# Side-chain substitutions in a minibinder against a Streptomyces Nudix hydrolase domain

The surface covered on this Nudix hydrolase domain-containing protein from Streptomyces centred on an acidic patch, formed by a helix and its neighbouring loops and bordered by exposed aromatic side chains. All structures and outcomes described here came from computational prediction, and none was measured.

Target sequence: MKKRVGSSPGVRTEGGGRGVVSRASPGAQSLNASGRPRSQGPRQVVAVILMWRGRIGLFKRSGSVQHDAGLWHCITGYLDADSDPVRQAIQEIWEETLLPARALEQLTAGPTLRLADPRGGPDWTVHTFLACTSQRRLTLNWEHKAYRWVRPGKLPQFDGQVAWLTDVLRAVDSLPSAKARDGVAS

Starting minibinder, 94 residues: MSKLEELEEEFEEKFVEIISFMKEAGFSEEKVKKITELTEEAKKTDVNVKEAEKFMKQYFKIVPDDSPEGMKVRRIFKRLANIKIEYRQERKKQ

The binder's fourth helix lay across the acidic patch, with K78 pairing with target E92, E96 and E143, R75 with target D80, and R79 with target E95. From its third helix, V49, A52 and M56 gathered around target W142.

## Step 1: K to R at position 72

Substituting K to R at position 72, in the fourth helix, improved predicted affinity. The lysine had only grazed target D80, whereas the arginine lay against it and formed a salt bridge, and the binder shifted on the target. The broader guanidinium group probably reached the carboxylate more easily. R72 entered the working design.

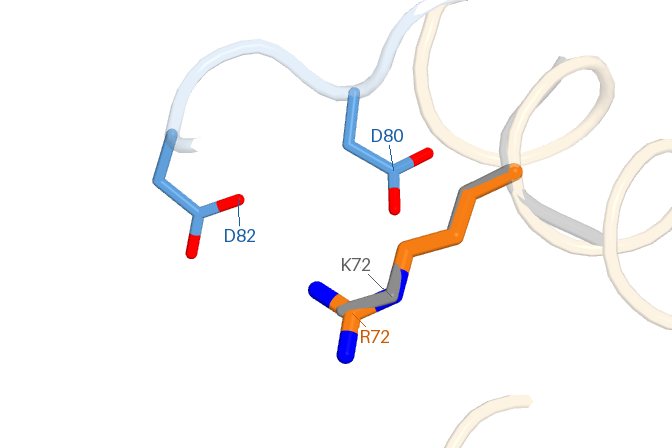
K to R at position 72 near target D80 and D82, with the old binder overlaid on the new pose, the old side chain gray, the new one orange and target residues blue. The close-ups each come from a single predicted structure, whose polar contacts are dashed; the description keeps to bonds found in a majority of the models.

## Step 2: R to Q at position 75

Against the working design, the variant with R to Q at position 75 was predicted to be the weaker binder. This fourth-helix arginine had formed a salt bridge with target D80, and with glutamine the binder could not be placed reliably. Loss of the charge pair was the likely cause, and R75 stayed.

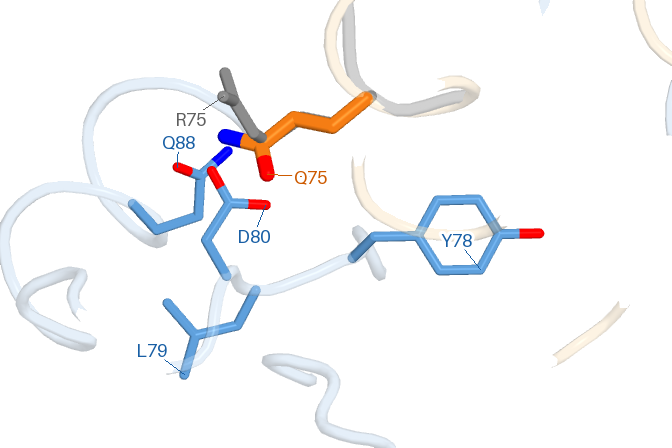
R to Q at position 75, overlaid on the earlier pose beside target Y78, D80 and Q88.

## Step 3: D to S at position 66

D to S at position 66 brought a predicted loss of affinity. The aspartate, in the loop before the fourth helix, had brushed target R38 and R43; the variant had no dependable pose. A negative charge near those arginines may have helped even without close contact. D66 was retained.

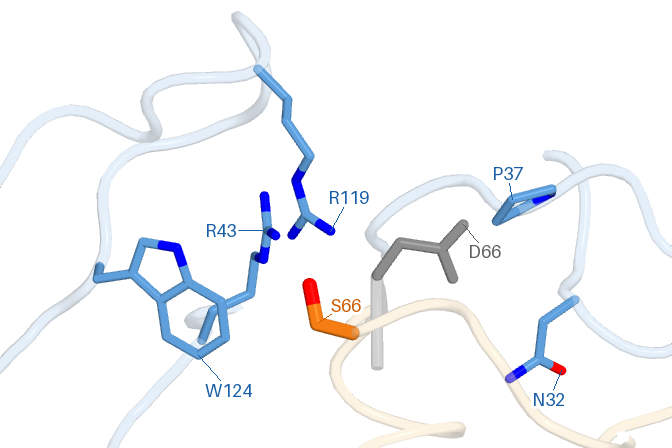
D to S at position 66, overlaid on the earlier pose near target N32, R43 and W124.

## Step 4: K to T at position 31

With K to T at position 31, the binder was predicted to hold the target less tightly. The lysine, in the second helix, had no consistent target partner, and the variant's placement was uncertain, so contacts did not explain the result. Branched threonine may have suited the helix poorly, and it was dropped.

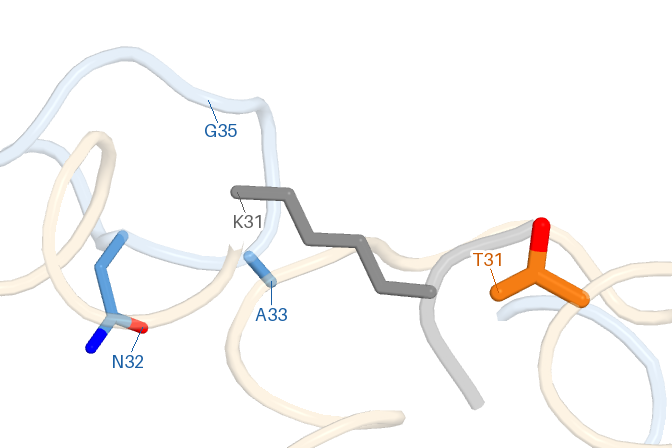
K to T at position 31, overlaid on the earlier pose with target N32, A33 and G35.

## Step 5: P to S at position 68

The variant with P to S at position 68 was modelled to associate about as readily as the working design. At the start of the fourth helix, proline had rested on target S39 and G41, which serine only skimmed. That packing apparently counted for little, and the working design kept P68.

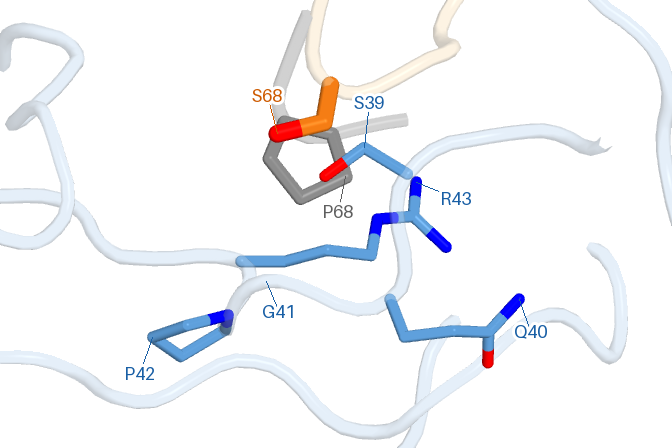
P to S at position 68 beside the target stretch from S39 to R43.

## Step 6: G to T at position 26

When the binder took G to T at position 26, its predicted affinity fell sharply. This loop glycine had made only glancing contact with target S34, and the variant found no convincing pose. So small a contact hardly explained the loss; perhaps the loop needed backbone angles that threonine adopts poorly. G26 remained.

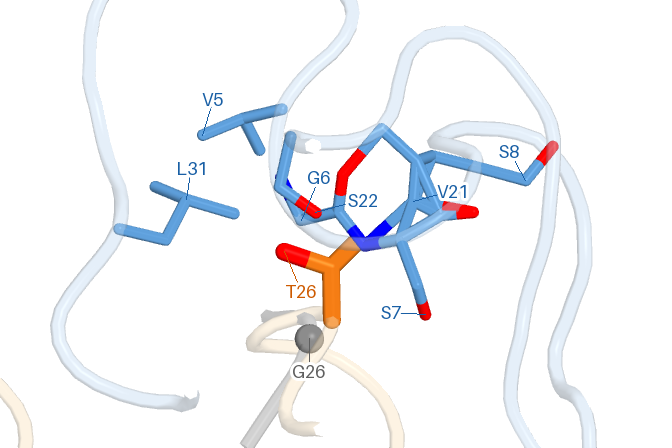
G to T at position 26, overlaid on the earlier pose with target V5 to S8, V21, S22 and L31.

## Step 7: R to Y at position 79

Substituting R to Y at position 79 weakened predicted affinity. The fourth-helix arginine had paired with target E95, and the tyrosine variant could not be positioned with confidence. A neutral ring presumably made a poor replacement for a cation facing the acidic helix, so R79 stayed.

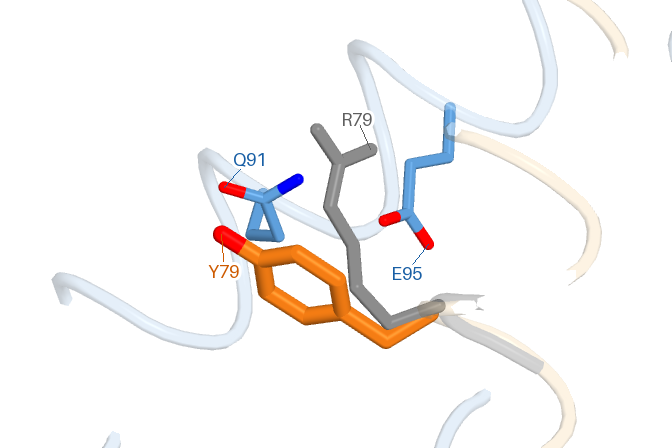
R to Y at position 79, overlaid on the earlier pose beside target Q91 and E95.

## Step 8: Q to R at position 89

The variant with Q to R at position 89 was predicted to be a stronger binder than the working design. Late in the fourth helix, glutamine had scarcely reached target L98, while arginine packed against it, plausibly through its longer aliphatic stem. Elsewhere, binder F60 gained contact with target V65, and binder D66 gained a hydrogen bond to target H67 and packing against W124. The benefit may therefore have been spread across the interface. R89 was carried forward.

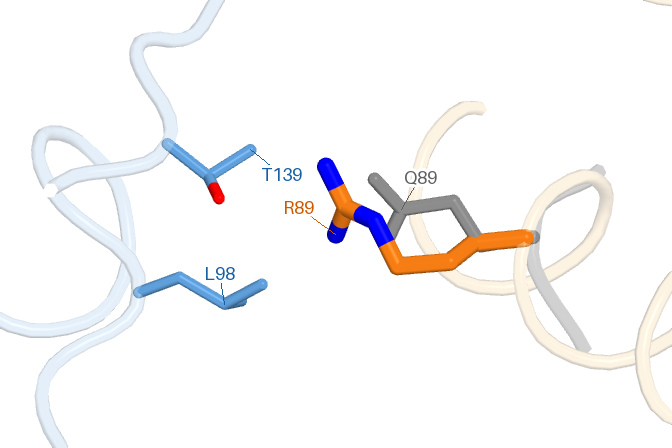
Q to R at position 89 near target L98 and T139.

## Step 9: F to L at position 27

F to L at position 27 produced a large predicted loss of affinity. The loop phenylalanine had made marginal contact with target A33, and the variant lacked a reliable pose. The ring may have supported the binder's own fold, since its target contact offered little explanation. F27 was kept.

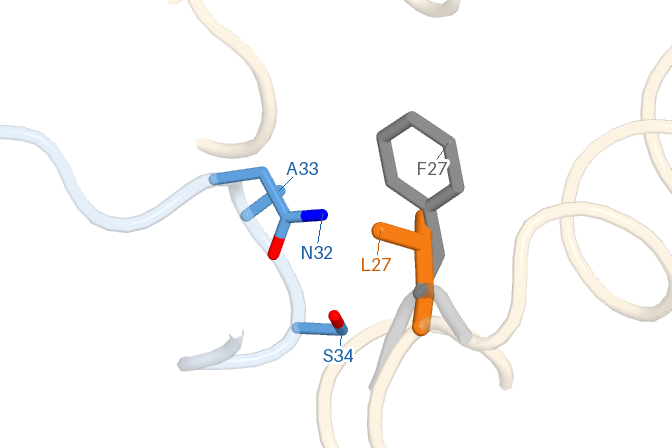
F to L at position 27, overlaid on the earlier pose near target N32, A33 and S34.

## Step 10: S to W at position 28

With S to W at position 28, the binder was expected to bind far less tightly. Serine had just grazed target S34, and the tryptophan variant had no well-defined placement. Serines just ahead of a helix often cap it, a job the bulky indole could not have done, though that reason remained conjecture. S28 stayed.

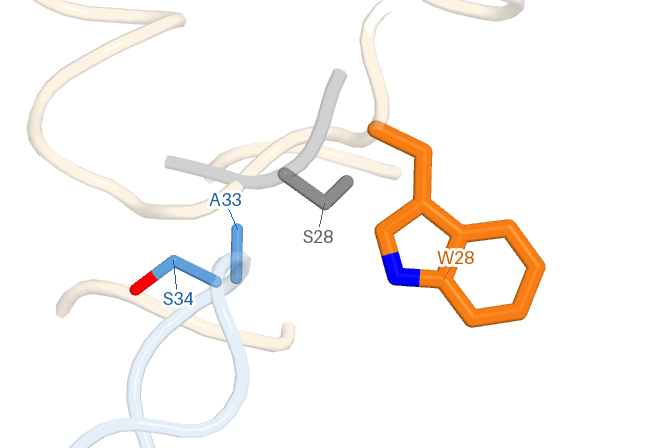
S to W at position 28, overlaid on the earlier pose beside target A33 and S34.

## Step 11: R to Q at position 75, with R89 present

R to Q at position 75 gave a variant modelled to associate less readily than the working design. Arginine had packed against target Y78 and D80 and formed a salt bridge with the latter. Glutamine still touched Y78 and hydrogen-bonded to its backbone and to D80, but the binder moved. Its D66 lost target H67 and W124, and its P68 lost target G41. Neutral hydrogen bonds apparently could not replace the charge pair, and R75 was again retained.

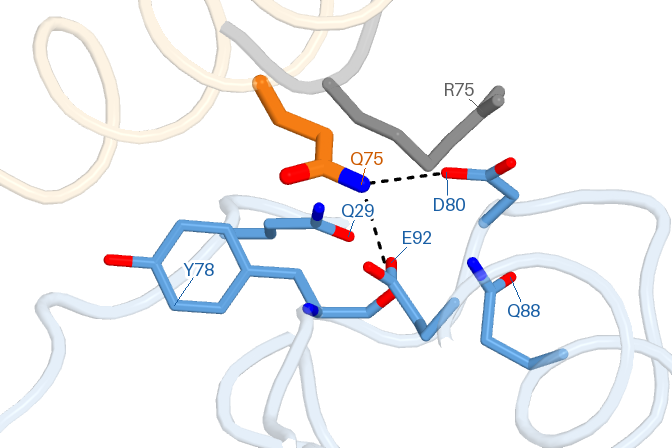
R to Q at position 75 among target Y78, D80, Q88 and E92.

## Step 12: R to Y at position 74

When the fourth helix took R to Y at position 74, predicted affinity rose. Arginine had packed against and hydrogen-bonded to target Q66 and Y78. Tyrosine kept only the packing with Y78, and binder D66 lost its contacts with target H67 and W124. The contacts alone did not account for the gain, although an aromatic partner for Y78 may have cost less to bury than a charged one. Y74 joined the working design.

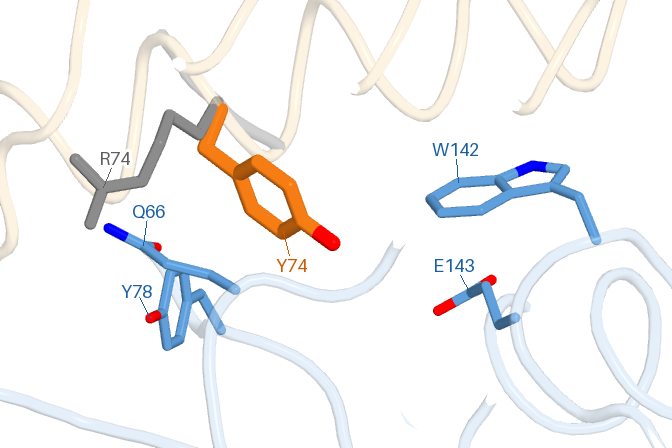
R to Y at position 74 with target Q66, Y78, W142 and E143.

## Step 13: R to Y at position 79, with Y74 and R89 present

Substituting R to Y at position 79 weakened predicted affinity in this background too. The salt bridge to target E95 gave way to faint contact with Q91 and E95, and the pose shifted. Binder K78 picked up E95, but binder N82 lost its packing there and its hydrogen bond to target N141, while binder E86 lost its bond to target W94. R79 seemed to hold this stretch in register, and it stayed.

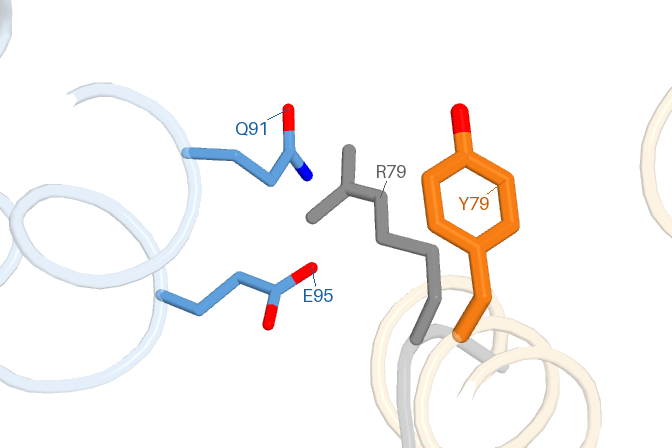
R to Y at position 79 beside target Q91 and E95.

## Step 14: F to N at position 60

Against the working design, the variant with F to N at position 60 was predicted to be the stronger binder. The third-helix phenylalanine had leaned on target V65 and Q66. Asparagine gave up V65 but kept Q66 and added a hydrogen bond to it, and binder Y74 also came against Q66. A smaller amide probably suited this largely polar loop better. N60 was adopted.

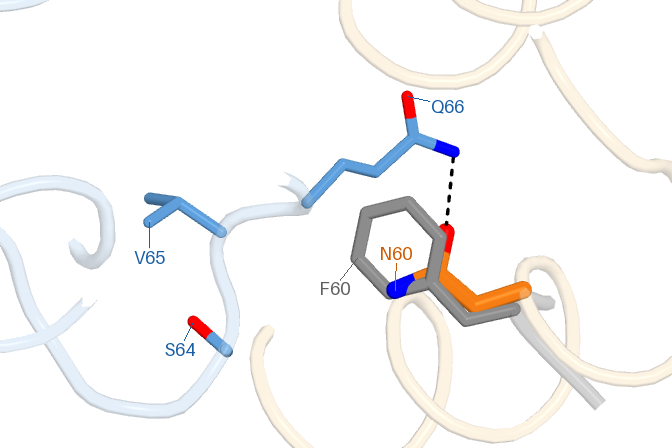
F to N at position 60 beside target S64, V65 and Q66.

## Step 15: V to N at position 49

V to N at position 49 brought a predicted gain in affinity. Valine, in the third helix, had packed against target W142. Asparagine preserved that contact, extended it to N141 and hydrogen-bonded to the W142 backbone, which likely explained the gain. N49 was kept.

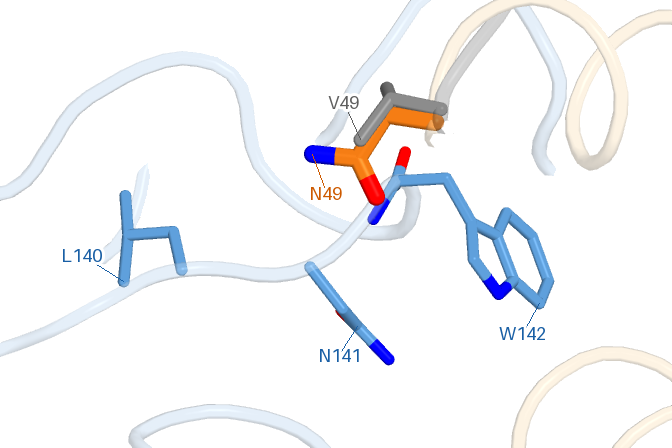
V to N at position 49 beside target L140, N141 and W142.

## The final design and what the target wants

The best design carried N49, N60, R72, Y74 and R89. It ranked far above the start in the predictions, and its interface was modelled with confidence. In that complex, binder N60 still packed against target Q66, but its hydrogen bond went to the backbone of target S64.

Final sequence: MSKLEELEEEFEEKFVEIISFMKEAGFSEEKVKKITELTEEAKKTDVNNKEAEKFMKQYNKIVPDDSPEGMRVYRIFKRLANIKIEYRRERKKQ

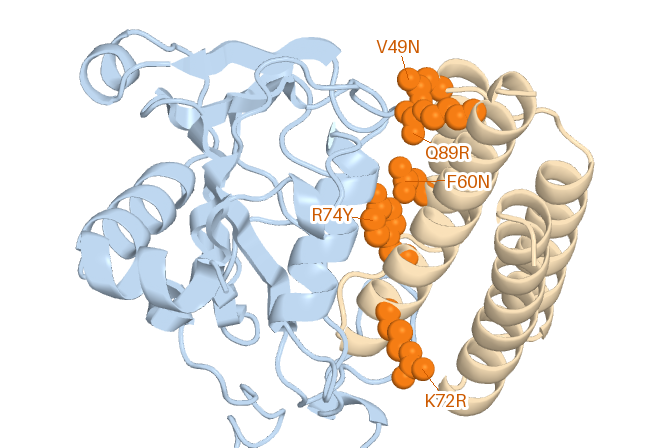
The final complex, with the target pale blue, the binder pale orange and side chains that differ from the start as orange spheres.

The predictions favored long, positive side chains along the binder's fourth helix: R72 and R75 for target D80, and R79 for target E95. Tyrosine at 74 suited target Y78, and arginine at 89 reached target L98. On the third helix they favored asparagines at 49 and 60, able both to pack and to hydrogen-bond against the target's loops.

Other binder positions carried the modelled interface but were never varied. K78 met the acidic cluster, N82 bonded to target E95, N141 and W142, E86 bonded to target W94, and A52 and M56 gave target W142 a nonpolar surface.

The predictions argued against the neutral replacements tried at binder positions 66, 75 and 79, and against threonine at 31. Most strongly, they favored leaving the binder's G26, F27 and S28 loop intact, even though it touched the target only lightly when those positions were varied.